Editing a nanobody against Escherichia coli YdbL

The starting design is a 122-residue nanobody that lies across a mostly helical face of YdbL, a probable chaperone-like protein from Escherichia coli. Its CDR3 loop supplies much of the interface, joined by CDR1, CDR2 and several framework residues.

Target sequence: LTLDEARTQGRVGETFYGYLVALKTDAETEKLVADINAERKASYQQLAKQNNVSVDDIAKLAGQKLVARAKPGEYVQGINGKWVRKF

Starting nanobody: QVQLQESGGGLVQPGGSLRLSCAASGFNFSDVGMYWVRQAPGEGREWVSVISFNGGYIYYADSVKGRFTIARDNVKNTLYLLMDSLKSDDTAVYYCAAVEIIDGHGLVKSHWGQGTQVTVSS

A model of the two together, with the target as the first chain:
């Protein structure tokens, strides 16, 4: 399972906080989300350490763009915290 | 070639104001989050403020909240820091930085400016 496949199939969603959420409970989806989020967290931590900026702020900067990049049909977290399928 | 060039620093009296600019080239400025970091002599870097690619997320360090305003102009590819009510503790080299998402998984890297000196002294 690739991330692009999971996005297209509605199995994952992007958040404003820079991390994916699994929208399905199967082991394959949960493993993909865990693996991607571990990679992202390590990347955010590296920049946060280099710049003495909080990991959460780096993650939120990335999350704003990751949500905006989502293609039509993919899921993102809306401002109200609900999941929204992009047009 | 990715470039970030800060300007607008200088010597100012306590209580004064400055506007820093950060001109960007060599990458898609409207795709990246931006932040300001400062470094006083003999100290580590201190983050100042962050702004997301579209301005939808803005946050300030407690030490500058209410006095500094971060802004961006995605048409002119420029990041700003408006500094009011300056204090001696604000004396530092100010750097702008960009956070770029570098792949389809969401991994990030940063780009740095060269810094501009702000000195607050009576």

Numbering runs sequentially along each chain and follows no antibody scheme. All structures and shifts in binding come from computation, not experiment. Each step is compared with the parent sequence, the best design up to that point.

1. What does L107D do to a CDR3 leucine that rests against the target's Glu39 and Ser43? The edit is predicted to diminish binding and is dropped. No reliable pose emerges, but repulsion between the aspartate and Glu39 is a plausible cause.

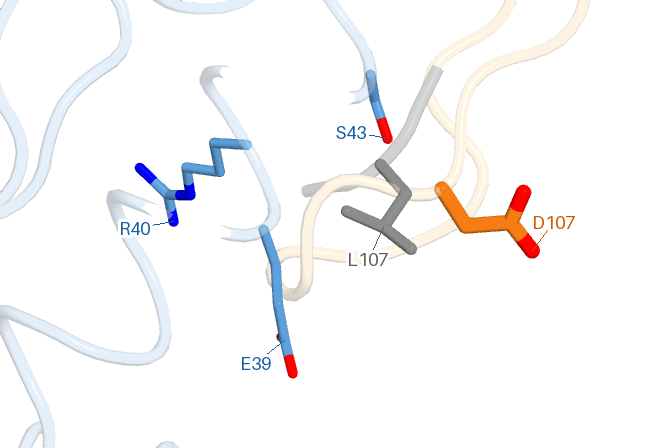
L107D beside target Glu39, Arg40 and Ser43, with the old side chain gray, the new one orange and target residues blue. These views use one predicted model apiece and draw its polar contacts as dashes; the description keeps to bonds found in a majority of the models.

2. How does L107N fare at the same leucine, beside target Glu39 and Ser43? It ranks better and becomes the parent sequence. Asn107 keeps both contacts and adds a hydrogen bond to Glu39, suggesting that a neutral donor suits this acidic neighbor. The binder's Asp103 also ends up near the like charge of Glu39.

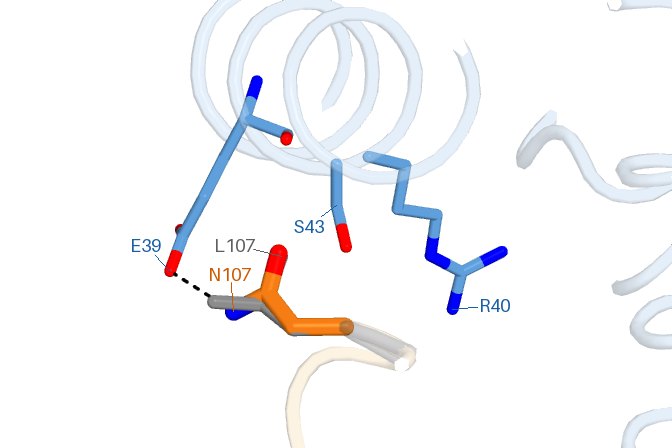
L107N with target Glu39, Arg40 and Ser43.

3. What comes of N28S, at a CDR1 residue with no lasting target contact? The ranking is essentially unchanged, and Asn28 stays. Serine finds no steady partner either, which probably explains the tie despite new contacts elsewhere.

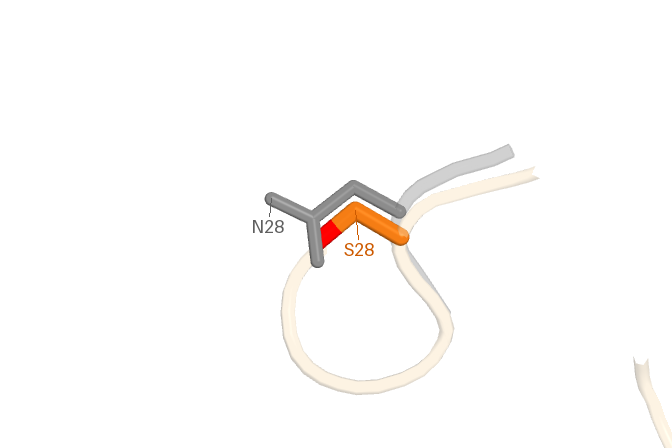
N28S, with no target residue close enough to draw.

4. What happens when F53W enlarges the CDR2 ring lying against target Gln64, Lys65 and Ala68? Predicted binding holds level, so Phe53 remains. Tryptophan covers the same residues and hydrogen-bonds to the Gln64 backbone, but phenylalanine apparently supplies the useful packing already.

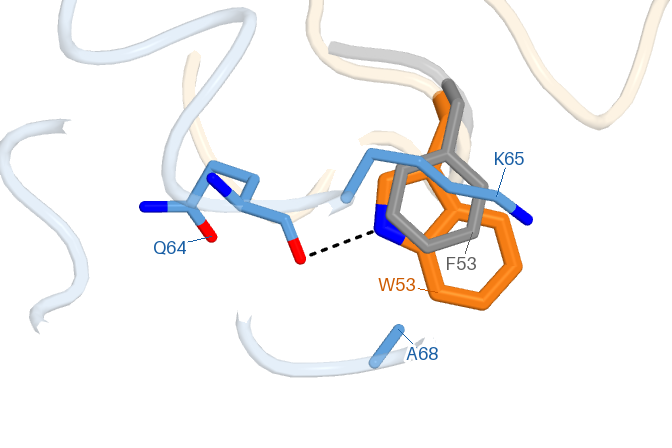
F53W with target Gln64, Lys65 and Ala68.

5. How does CDR3 respond to V99L+D103N+G104P+S110Q? Beforehand, Val99 and Ser110 touch target Leu47, Asp103 sits near target Glu39, and Gly104 grazes target Leu3 and Arg7. The set is predicted to boost binding, and all four edits are carried forward. Leu99 now reaches target Leu61 and Ala62 as well as Leu47. Gln110 keeps the Leu47 contact and hydrogen-bonds to target Gln50 and Asn51, while the backbones of Asn103 and Pro104 bond to target Arg69. The binder's Tyr35 and Tyr57 lose hydrogen bonds. Fuller packing, less repulsion and a stiffer loop may all contribute, but no single edit can take the credit.

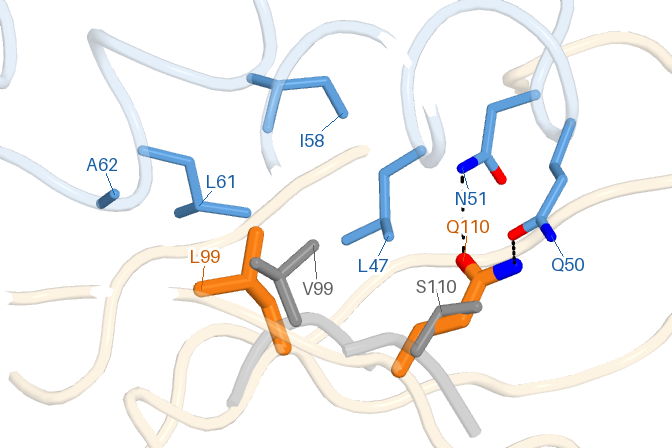
V99L+S110Q with target Leu47, Gln50, Asn51, Ile58, Leu61 and Ala62.

6. What follows from F53H+Y57F+N107T+Q110S? In the parent sequence, Phe53 covers target Gln64, Lys65 and Ala68, and Tyr57 meets Gln64. Asn107 now only brushes target Glu39, Arg40 and Ser43, while Gln110 engages target Leu47, Gln50 and Asn51. The variant ranks far worse and is discarded. His53 retains only Lys65 and Ser110 only Leu47, although Phe57 still meets Gln64 and Thr107 touches Glu39 and Ser43. Lost ring packing and hydrogen bonds may share the blame.

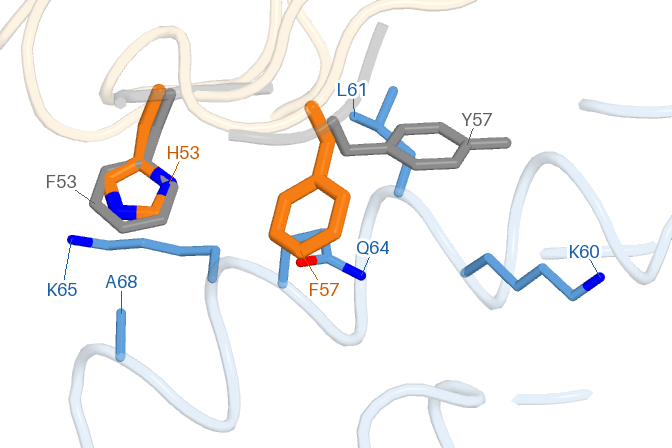
F53H+Y57F with target Lys60, Leu61, Gln64, Lys65 and Ala68.

7. What about F53H+Y57F+N107T+Q110T, which starts from the same contacts but puts threonine at binder position 110? This set is predicted to diminish binding greatly, and the parent sequence stands. Thr110 touches target Leu47 but seems too short to bond with Gln50 and Asn51, and His53 again keeps only target Lys65. The individual costs remain entangled.

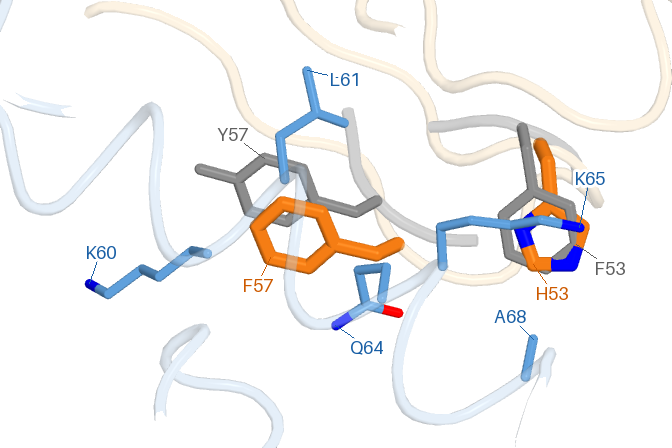
F53H+Y57F from this set, with target Lys60, Leu61, Gln64, Lys65 and Ala68.

8. What does Y57F do alone, removing the hydroxyl from the CDR2 ring against target Gln64? It ranks worse, so tyrosine stays. Phe57 still touches Gln64, and the contacts do not explain the decline. This edit may account for part of the losses in steps 6 and 7.

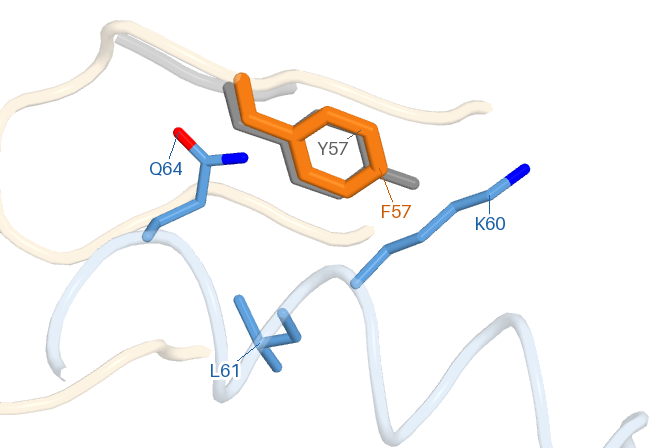
Y57F with target Lys60, Leu61 and Gln64.

9. How does N103E fare where the CDR3 asparagine's backbone bonds to target Arg69? It ranks about the same and is not adopted. Glu103 forms a salt bridge with Arg69 in place of the backbone bond, and binder Ile101 shifts from target Leu66 to Ala62. These exchanges may roughly cancel.

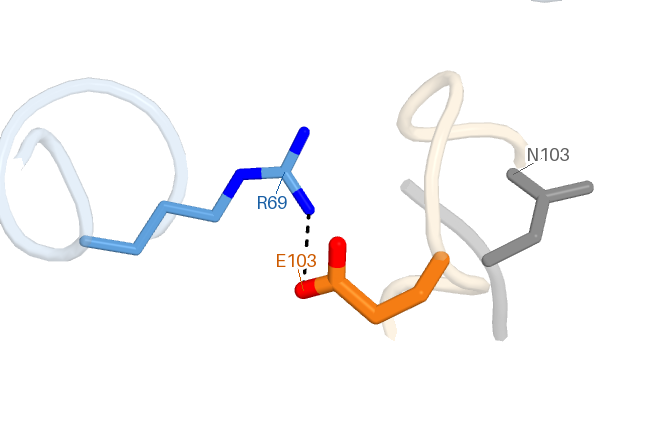
N103E with target Arg69.

10. What happens when N107L restores leucine where asparagine lightly touches target Glu39, Arg40 and Ser43? The reversal is predicted to diminish binding, and Asn107 is retained. Leucine lies more fully against all three, yet the binder's Arg45, Leu99 and His105 each lose a contact. Together with step 2, this suggests that the polar patch prefers an amide to extra hydrocarbon.

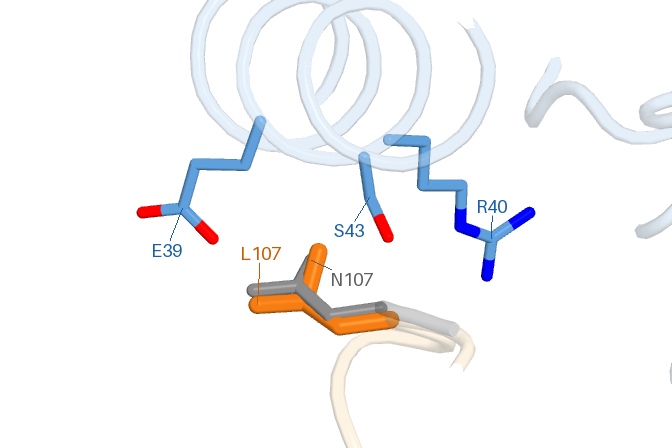
N107L with target Glu39, Arg40 and Ser43.

11. What is the effect of H105V? This CDR3 histidine touches target Leu3 and Ile36, hydrogen-bonds to Glu39, and bonds through its backbone to Arg40. Predicted binding is about unchanged, and histidine stays. Val105 keeps the backbone bond and rests on Ile36 and Glu39, while binder Asn107 picks up a hydrogen bond to Glu39, perhaps in compensation.

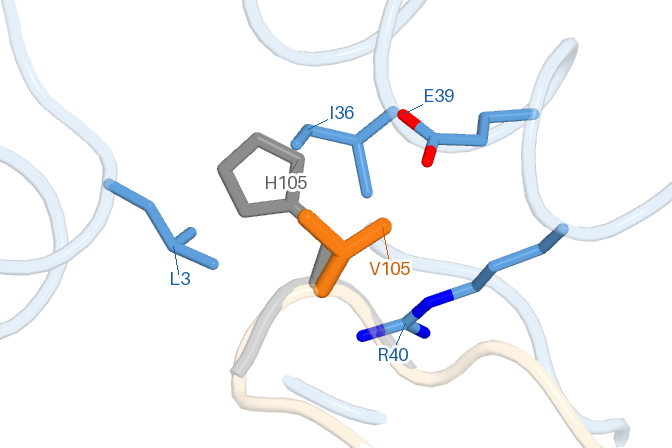
H105V with target Leu3, Ile36, Glu39 and Arg40.

12. What does N103S do to the CDR3 residue whose backbone bonds to target Arg69? It ranks far worse and is set aside. Ser103 hardly reaches Arg69, and neighboring Pro104 loses its bond to that arginine too. Since asparagine and glutamate both serve here, a longer polar side chain may help hold the loop against Arg69.

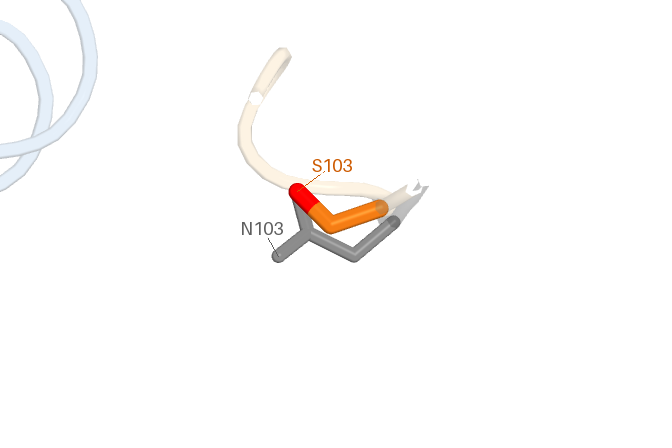
N103S, with no target residue near enough to draw.

13. How does V50M+I51T+H105D+V108D turn out? In CDR2, Val50 rests on target Leu61 and Ile51 skims it. His105 engages target Leu3, Ile36, Glu39 and Arg40, while Val108 lies against target Ser43, Tyr44 and Leu47 and bonds to Ser43 through its backbone. The combination is predicted to diminish binding sharply and is dropped. There is no trustworthy pose to inspect. Placing acids beside Glu39 and against Tyr44 and Leu47 could be costly, though the CDR2 edits may matter too.

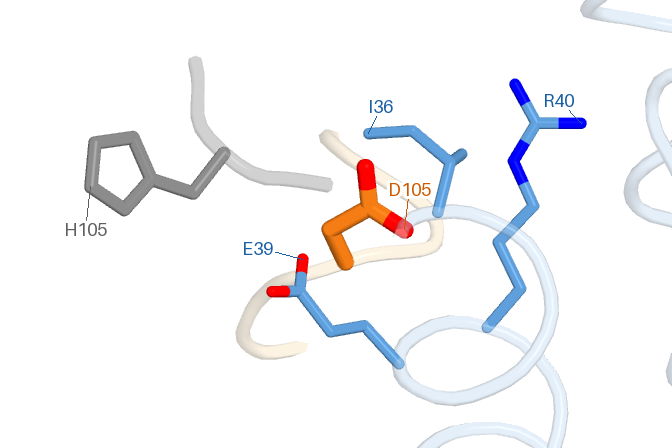
H105D with target Ile36, Glu39 and Arg40, the old binder laid onto the new pose.

14. What comes of G106V, at a CDR3 glycine in faint contact with target Arg40, Tyr44, Leu66 and Arg69? The design ranks far worse, so glycine remains. The variant cannot be placed with confidence. A branched side chain may crowd this spot or prevent a backbone turn that glycine allows.

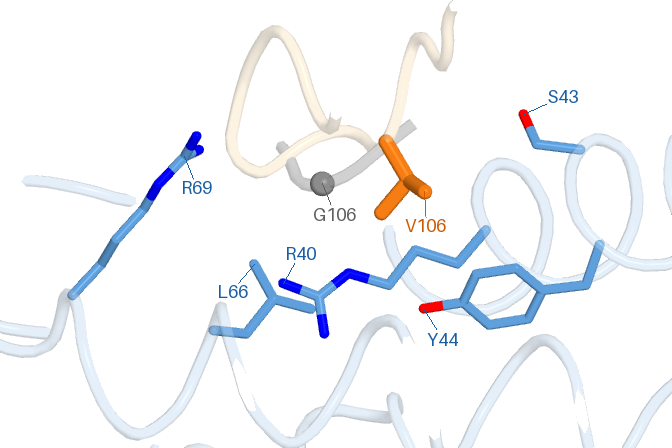
G106V with target Arg40, Ser43, Tyr44, Leu66 and Arg69.

15. How does M34L fare at a CDR1 residue with no persistent target contact? It ranks slightly better and joins the parent sequence. Leu34 has no steady contact either, and binder His105 loses touch with target Leu3. The contacts offer no explanation, though a small change in the nanobody's internal packing is possible.

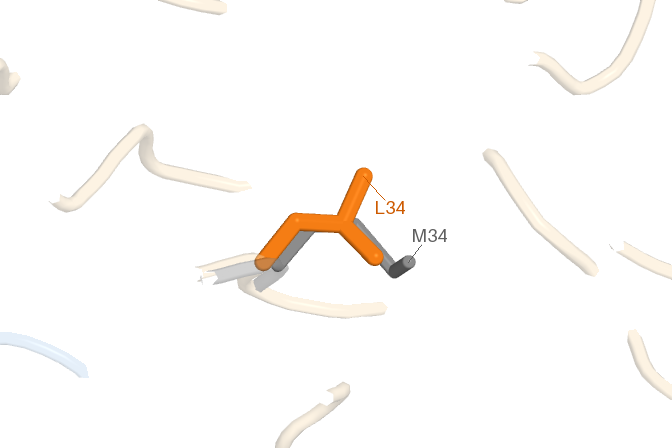
M34L, with no target residue within drawing range.

16. What does H105I do where histidine touches target Ile36 and bonds to Glu39 and, through its backbone, Arg40? The ranking stays about level, and the edit is not kept. Ile105 leans on Glu39 and preserves the Arg40 bond. As with valine, that backbone bond may matter more than the histidine ring.

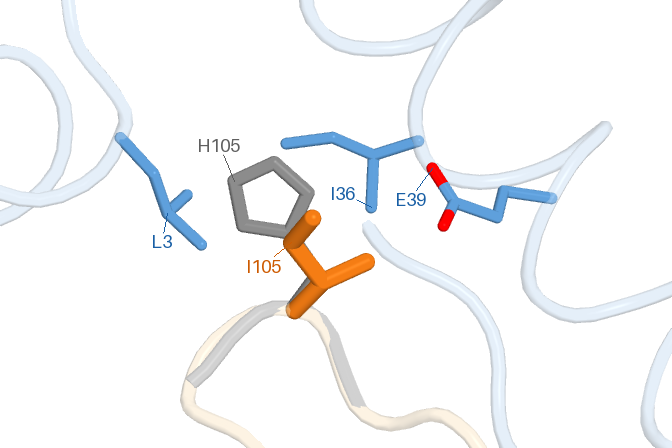
H105I with target Leu3, Ile36 and Glu39.

The best design overall comes from step 15 and carries M34L+V99L+D103N+G104P+L107N+S110Q. It ranks far better than the start, and its interface is predicted with confidence.

Final nanobody: QVQLQESGGGLVQPGGSLRLSCAASGFNFSDVGLYWVRQAPGEGREWVSVISFNGGYIYYADSVKGRFTIARDNVKNTLYLLMDSLKSDDTAVYYCAALEIINPHGNVKQHWGQGTQVTVSS

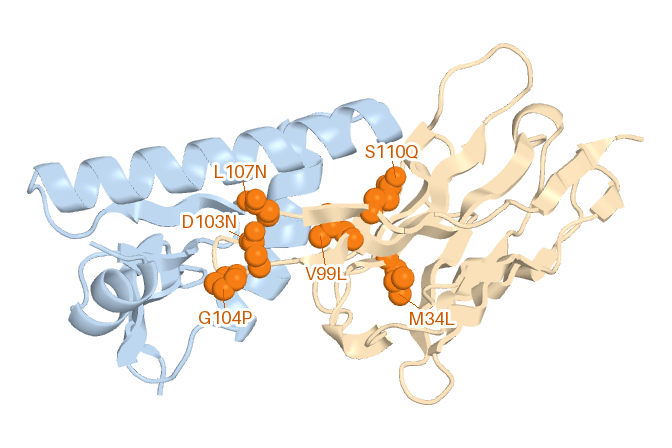
The whole final complex, with the target pale blue, the binder pale orange and side chains that differ from the start as orange spheres.

Against YdbL, the predictions favor a hydrophobic center with polar edges. Binder Leu99, Val108, Val50 and Tyr35 cover the patch around target Leu47 and Leu61, flanked by binder Trp47 and Ile101. At binder position 53, phenylalanine and tryptophan serve about equally against target Gln64, Lys65 and Ala68, while position 57 prefers tyrosine to phenylalanine.

At the edges, the predictions favor asparagine at binder position 107, near target Glu39, and asparagine or glutamate at 103, facing target Arg69. Binder Pro104 and Gln110 add hydrogen bonds, although their benefit is seen only within a group of edits. Binder Asp31 pairs with target Lys65, and binder Arg45 bonds to target Gln50 and Asn52. Position 105 accepts histidine, valine or isoleucine, each keeping the backbone bond to target Arg40.

In the binder, the predictions argue against aspartate or leucine at 107, serine at 103 and valine in place of Gly106. Acids at 105 and 108, histidine at 53 and short side chains at 110 also warrant caution, though that evidence comes only from combined edits.